# A nanobody against a bacterial nucleotidyltransferase

The target is a nucleotidyltransferase from candidate phyla bacteria, possibly a single domain of it.

Target sequence: MISKQKLEKIKKICHKEPIEYLGLFGSMARNEQTKGSDVDLLIRYKGAFRLSISDHIKIEEQFKSALNRDVDLVTEKSVNERLKPYIYKDLVTIYGKR

Starting nanobody: EVQLVESGGGLVQAGGSLRLSCAASGFTLSKRITTWYRQAPGKEREWVAAIFSSGSTYYADSVKGRFTISRDNSKNTVYLQMNSLKPEDTAVYYCNVQNTYNGPREADYWGQGTQVTVSS

Here is the predicted structure of the unmutated complex.
Amino acid sequence: MISKQKLEKIKKICHKEPIEYLGLFGSMARNEQTKGSDVDLLIRYKGAFRLSISDHIKIEEQFKSALNRDVDLVTEKSVNERLKPYIYKDLVTIYGKR
Amino acid sequence: EVQLVESGGGLVQAGGSLRLSCAASGFTLSKRITTWYRQAPGKEREWVAAIFSSGSTYYADSVKGRFTISRDNSKNTVYLQMNSLKPEDTAVYYCNVQNTYNGPREADYWGQGTQVTVSS
């Protein structure tokens, strides 16, 4: 799905940034992706850090570069609570613990 | 000025179909999470279907297989195709839009709703 080389690049980014958790969800996690589909990533930042929208976008751009694909970087907090269990059902962990 | 306008509701017999539209102006739907909700009289508002910026979709169990959410970026519009409608689908349907980088409260925008009535 995502190559081992690309996964290692993503994990390096996660080590450098204040990221607590990163997971894959959406069509790619369900193996339903089409050619050129965006990659849906669910992210949780470390609670002690206050990130700006521009910081979030900068991290998203790093993931886009590492994957050579468009990325939809979604914070866990931006997802409706009732929708979360549906995302979690197919969530594939890349970095950190759920 | 951000506007969300739902349309396409109406009266339909059980087993029938309707297509709802949520048209946005003042921002781009393709960069947001769009969620259809519904609220029946005397009940709490419940989510029905969601489409993410990527185009990935999720459905509540009660509608999975019958409803399809989609987005047309050229029209900045999200649709809900509702097939095999049941009387229990009767509700006001609302379009909700949120961003992907903050909690839902900070980026929640709602339309005014469109009534769907399914007769037996």
């Amino acid at each position: 799905m995502i190559s081992k080389q690309k996964l290692e690049k993503i994990k390096k980014i996660c080590h450098k940034e204040p990221i607590e958790y990163l997971g894959l969800f959406g069509s790619m996690a369900r193996n339903e992706q089409t050619k050129g589909s965006d990659v849906d990533l669910l992210i949780r930042y470390k609670g002690a850090f206050r990130l700006s929208i521009s910081d979030h976008i900068k991290i998203e751009e790093q993931f886009k570069s590492a994957l050579n694909r468009d990325v939809d970087l979604v914070t866990e907090k931006s997802v409706n609570e009732r929708l979360k269990p549906y995302i979690y059902k197919d969530l594939v962990t890349i970095y950190g613990k759920r | 000025e951000v506007q969300l306008v739902e349309s396409g509701g109406g009266l339909v017999q059980a087993g029938g179909s309707l297509r709802l539209s949520c048209a946005a102006s003042g921002f781009t739907l393709s960069k947001r999470i769009t969620t259809w909700y519904r609220q029946a009289p005397g009940k709490e508002r419940e989510w029905v279907a969601a489409i993410f910026s990527s185009g990935s979709t999720y459905y509540a169990d009660s509608v999975k297989g019958r409803f399809t959410i989609s987005r047309d970026n050229s029209k900045n519009t999200v649709y809900l195709q509702m097939n095999s409608l049941k009387p229990e689908d009767t509700a006001v349907y609302y379009c909700n839009v949120q961003n992907t980088y903050n909690g839902p409260r900070e980026a929640d925008y709602w339309g005014q709703g469109t009534q769907v009535t399914v007769s037996s």

The nanobody's CDR2 hydrogen-bonds to the target's Asp40 and Asp72, while its Phe52 and Tyr58, with framework Trp47, cover a hydrophobic patch around target Leu83. In CDR3, Thr100 pairs with the target strand at Thr75, and Tyr101 rests on target Ile53 and His56. Numbering is sequential along each chain, not an antibody scheme. All structures and binding outcomes here are computed, with no experiment behind them.

## CDR2 and its neighboring loops

Q: For binding, is Ser53Gly an improvement or a regression over the starting design?

A: A predicted improvement, and it becomes the running best. Gly53 keeps the backbone hydrogen bond to target Asp72 and loses only the serine's packing there. Removing the side chain may relieve crowding or ease the CDR2 turn.

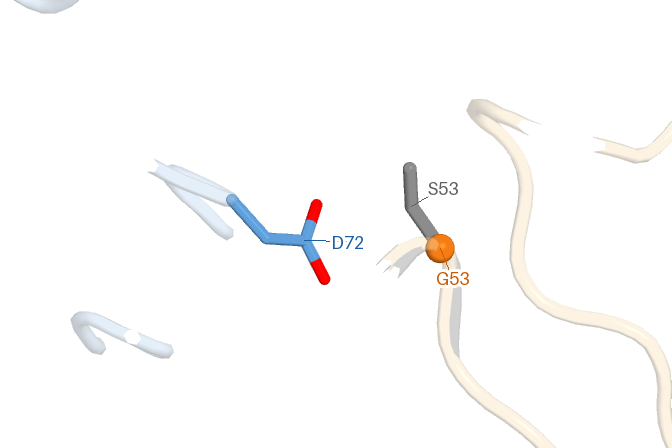
Ser53Gly beside target Asp72, with the old side chain gray, the new orange and target residues blue. Each close-up shows one of several predicted models, with close polar atoms joined by dashes; the text follows the consensus of the predictions, so the two can differ.

Q: What does Ser54Asn + Asn102Ala do to binding?

A: It greatly weakens predicted binding. Both positions keep their contacts, and Asn54 adds packing on target Asp72. Elsewhere, binder Lys31 gains a salt bridge to target Asp70, but Trp47 and Tyr58 lose hydrogen bonds to target Arg82 and Arg30. The larger Asn54 may shift the binder, though neither mutation is isolated.

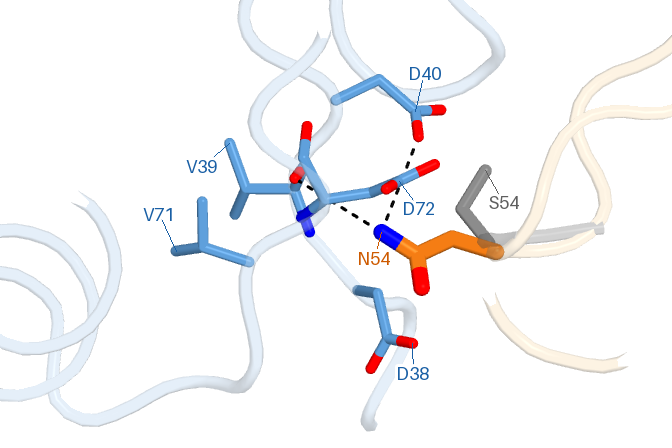
Ser54Asn near target Asp38, Asp40 and Asp72.

Q: Would the nanobody bind better or worse after Ile33Pro + Gln98Arg?

A: Much worse, by prediction. Arg98 preserves the hydrogen bond to target Ser78's backbone, while Pro33 gives up a faint contact with target Val74 and Ser78. The binder's Tyr58 also loses its bond to target Arg30, and Asn102 leaves target Lys77. Proline may distort CDR1, or arginine may sit poorly near that lysine.

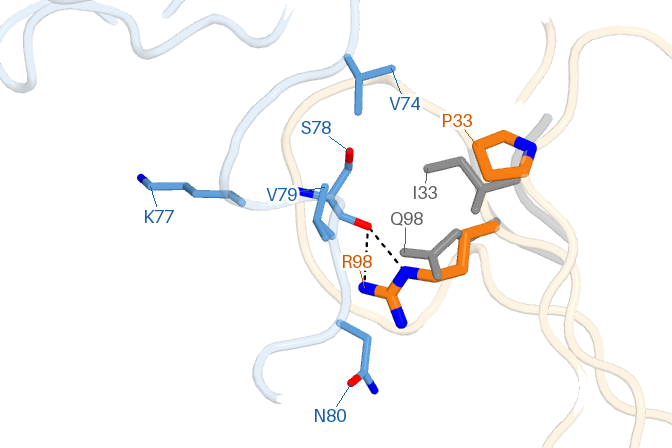
Gln98Arg and Ile33Pro near target Val74, Lys77 and Ser78.

## CDR3 and the edges of the site

Q: Would Asn102Pro bind any differently from the running best?

A: Essentially no differently in the model, so it is not adopted. Proline lacks a backbone NH and loses the hydrogen bond to target Thr75, but packs on Thr75 and Lys77. This tolerance hints that Ser54Asn was the costlier half of the earlier pair.

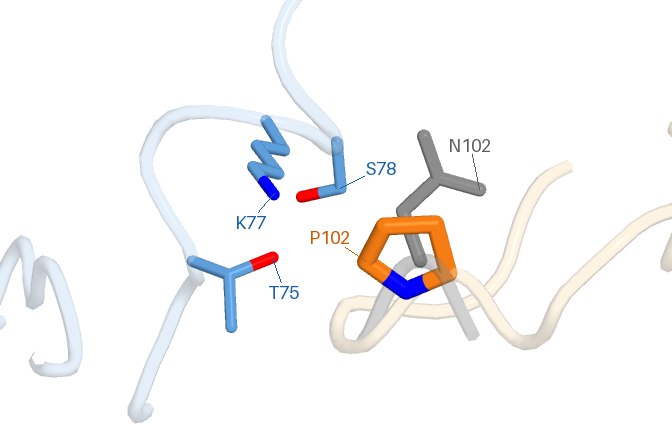
Asn102Pro beside target Thr75, Lys77 and Ser78.

Q: Consider Ser56Thr + Asn99Gly + Tyr101Phe. Does it raise, lower or preserve binding?

A: It raises predicted binding, and all three carry forward. Phe101 trades the tyrosine's hydrogen bond to target Leu51 for packing on it, and stays against Ser52, Ile53 and His56, a surface that plausibly suits a nonpolar ring. Thr56 holds target Asp40 but releases Ser27, and position 99 only grazes target Ser78 either way. The gain comes despite lost hydrogen bonds to target Arg30 and Arg82, so those losses alone probably do not explain the earlier setbacks.

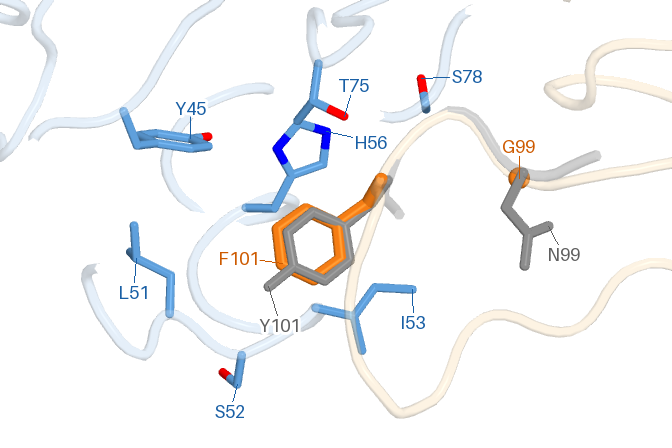
Tyr101Phe and Asn99Gly with target Leu51, Ile53, His56 and Ser78.

Q: Does Glu106Leu weaken binding?

A: Yes, it is predicted to. Both side chains merely brush target Ile53, so the contacts offer no explanation.

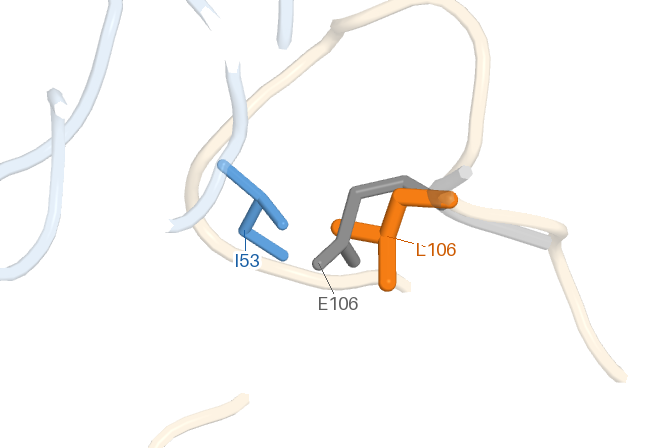
Glu106Leu near target Ile53.

## The aspartate cluster and the hydrophobic patch

Q: Is Ser54Gln + Gly99Leu an improvement or a regression?

A: A large predicted regression, with no reliable binding pose. Ser54 fits against target Asp38 and hydrogen-bonds to Asp40, where glutamine may be too long. Leucine could also strain CDR3 at a position that glycine leaves flexible.

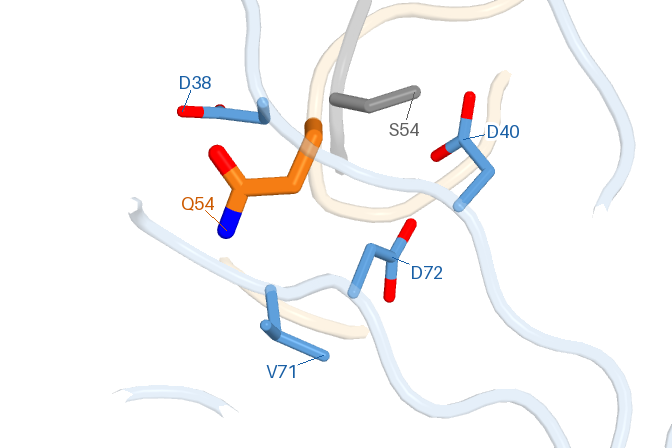
Ser54Gln near target Asp38, Asp40 and Asp72.

Q: How does Phe52Leu + Thr100Leu affect binding?

A: Predicted binding falls sharply. Phe52 spans the target's Phe25, Val74, Leu83 and Ile87, whereas Leu52 reaches only Phe25. Leu100 packs on target Ile53 and keeps a backbone bond to Thr75, but loses the threonine's contacts with Leu73, Val74 and Ser78. New contacts from binder Ala50 and Gln98 evidently do not compensate.

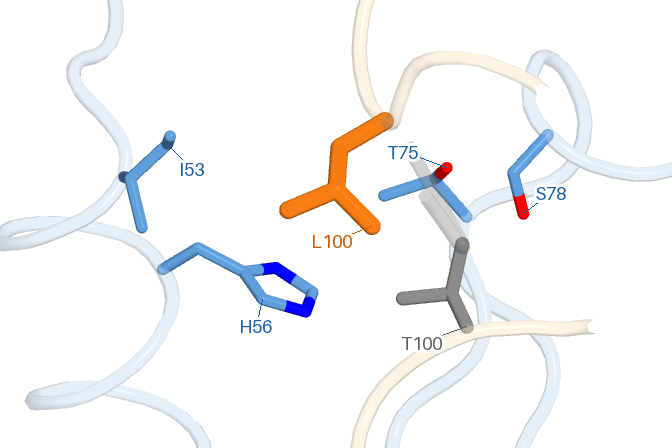
Thr100Leu near target Ile53, His56 and Thr75, with the old binder laid onto the new pose.

Q: Would binding be better or worse after Ser54Arg + Tyr59His?

A: Far worse in the model, which finds no convincing complex. Arginine might seem a natural partner for the target's aspartates, but its bulk may not fit the serine's place. Tyr59 only skims target Tyr86, though its replacement could also contribute.

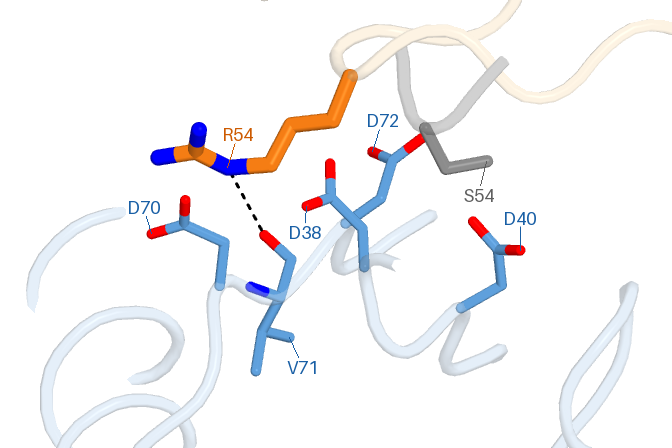
Ser54Arg among target Asp38, Asp40, Asp70 and Asp72.

Q: Would Ala50Ser + Ser54Glu + Thr56Ile bind any differently from the running best?

A: Yes, it is expected to bind far more weakly, and its placement is uncertain. The mutations remove both hydroxyls that bond to target Asp40 and bring a negative charge to an acidic cluster. Ser50 also adds polarity near target Leu83.

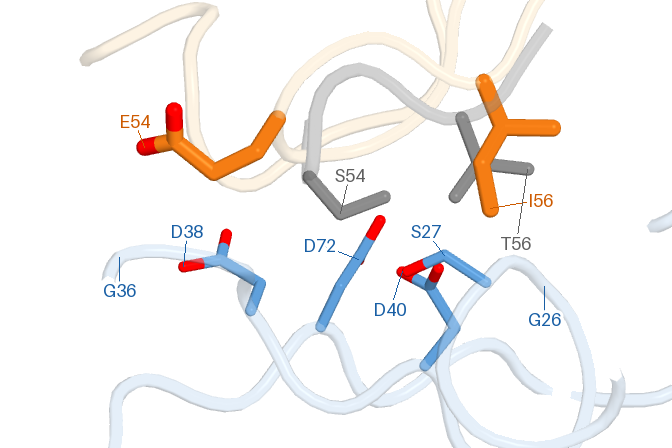
Ser54Glu and Thr56Ile near target Gly26, Asp38 and Asp40.

Q: Consider Gly53Lys + Tyr58Ile + Thr100Gln. Does binding rise, fall or hold?

A: It falls steeply in the prediction, leaving no dependable pose. Lysine adds bulk beside target Asp72, isoleucine replaces a ring lying across target Leu83, Tyr86 and Ile87, and glutamine is longer than the threonine that bonds to target Leu73. Any of these could be responsible.

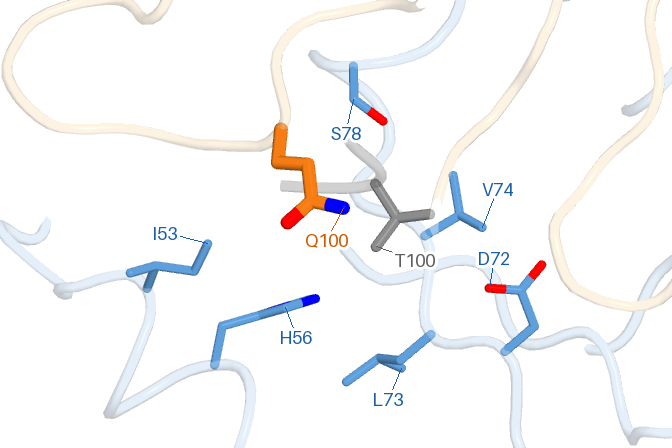
Thr100Gln near target His56, Leu73 and Val74, with the variant laid onto the earlier design's pose.

Q: Does Tyr58Val + Thr100Ile weaken binding?

A: Yes, severely by prediction, with no trustworthy pose. Valine is probably too short to cover the tyrosine's patch. Isoleucine shares threonine's branching but has no hydroxyl for target Leu73's backbone.

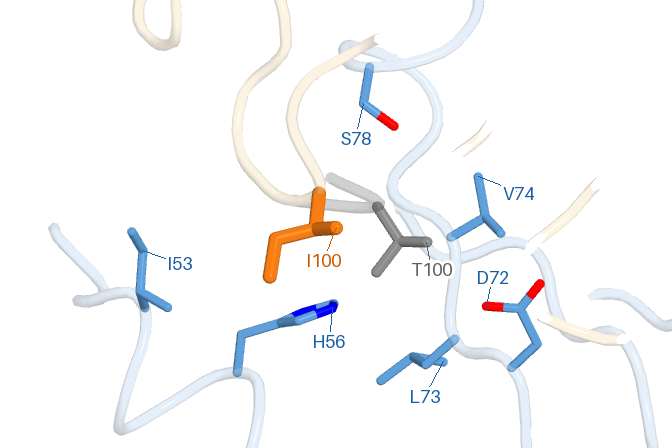
Thr100Ile near target His56, Leu73 and Val74.

## Aromatic contacts and the surrounding loops

Q: Is Phe101Tyr an improvement or a regression?

A: A large predicted regression. The ring leaves target Leu51, Ile53 and His56 for Tyr45 and Thr75, keeping only Ser52. Neighboring Thr100 loses its contacts with target Leu73, Val74 and Ser78. This single reversal shows that phenylalanine matters in the running best, although tyrosine did reach Ile53 and His56 before positions 56 and 99 changed.

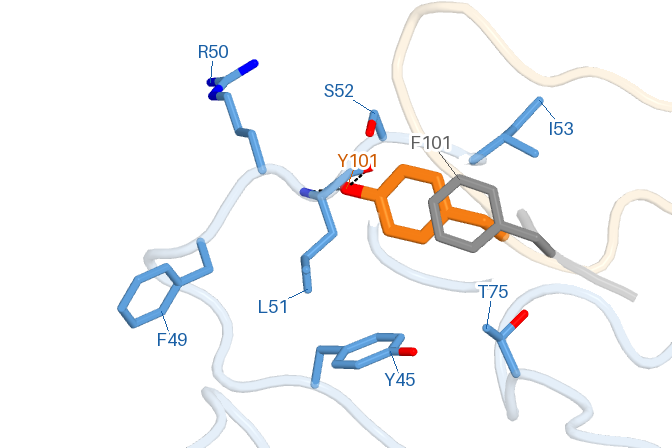
Phe101Tyr among target Tyr45, Leu51, Ser52, Ile53 and Thr75.

Q: What does Ala50Ser + Tyr58Val + Gly99Leu do to binding?

A: It greatly weakens modelled binding, and no clear pose emerges. Ala50 and Gly99 make only glancing contacts, so losing Tyr58's broad packing is a plausible cause, though it is never tested alone.

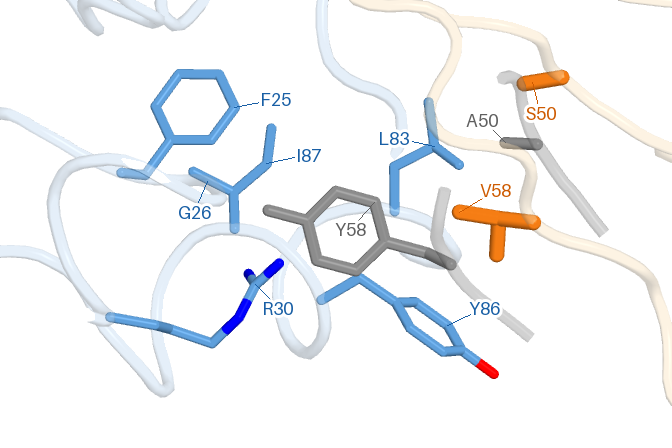
Tyr58Val and Ala50Ser near target Phe25, Leu83, Tyr86 and Ile87.

Q: Would the nanobody bind better or worse after Phe52Ile + Thr100Val?

A: Much worse, the prediction says. Val100 mimics threonine's shape and keeps its contacts except the hydrogen bond to target Leu73. Ile52, like leucine before it, reaches only target Phe25, and binder Asp61 stops packing on target Tyr86. With the strand pairing intact, the missing ring is a likely cause, perhaps alongside the missing hydroxyl.

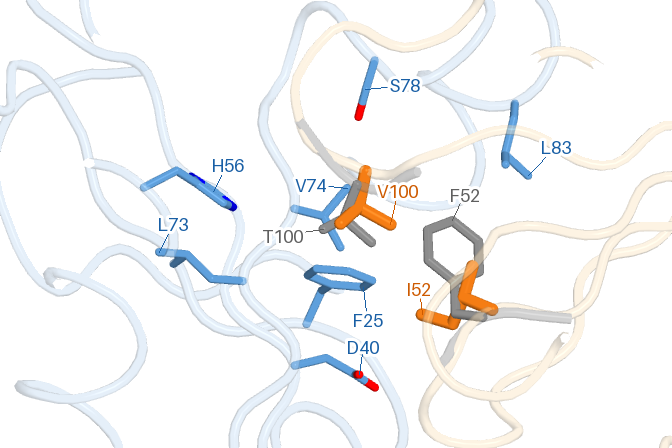
Thr100Val and Phe52Ile with target Phe25, Leu73, Val74 and Leu83.

Q: Would Arg32Lys + Arg105Gly bind any differently from the running best?

A: Yes, more strongly by prediction, and both are kept. Neither position contacts the target steadily, before or after. Binder Phe101 gains a backbone hydrogen bond to target Ser78, so the benefit may come indirectly through loop shape.

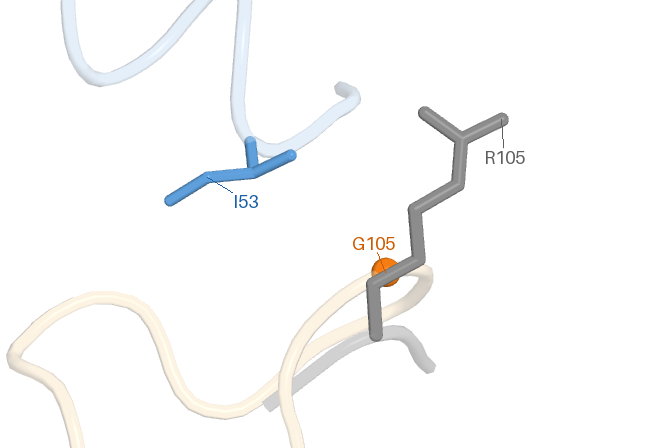
Arg105Gly with target Ile53.

## What the target wants

The best design carries Arg32Lys + Ser53Gly + Ser56Thr + Asn99Gly + Tyr101Phe + Arg105Gly and is predicted to bind far better than the start.

Final nanobody: EVQLVESGGGLVQAGGSLRLSCAASGFTLSKKITTWYRQAPGKEREWVAAIFGSGTTYYADSVKGRFTISRDNSKNTVYLQMNSLKPEDTAVYYCNVQGTFNGPGEADYWGQGTQVTVSS

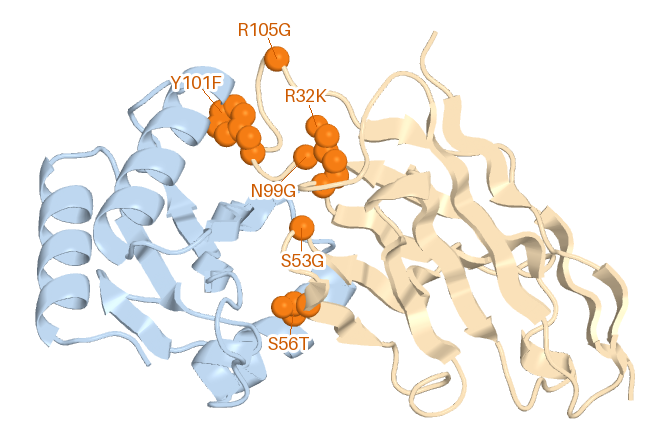
The final complex, with the target pale blue, the binder pale orange and changed side chains as orange spheres.

The predictions favor aromatic rings at binder positions 52 and 58, supported by Trp47, over the target's Phe25, Leu83, Tyr86 and Ile87. Against target Asp38, Asp40 and Asp72, they favor small, uncharged residues: Gly53 for a backbone bond, and Ser54 and Thr56 for their hydroxyls. In CDR3 they favor Thr100 along target Leu73 to Thr75, and Phe101 against target Leu51, Ile53 and His56. Binder position 102 tolerates proline.

They argue against a larger residue at binder position 54, whatever its charge, and against aliphatic replacements at 52, 58 or 100, although these changes were only tried in combinations. Single mutations also disfavor leucine at 106 and, once Thr56 and Gly99 are present, tyrosine at 101.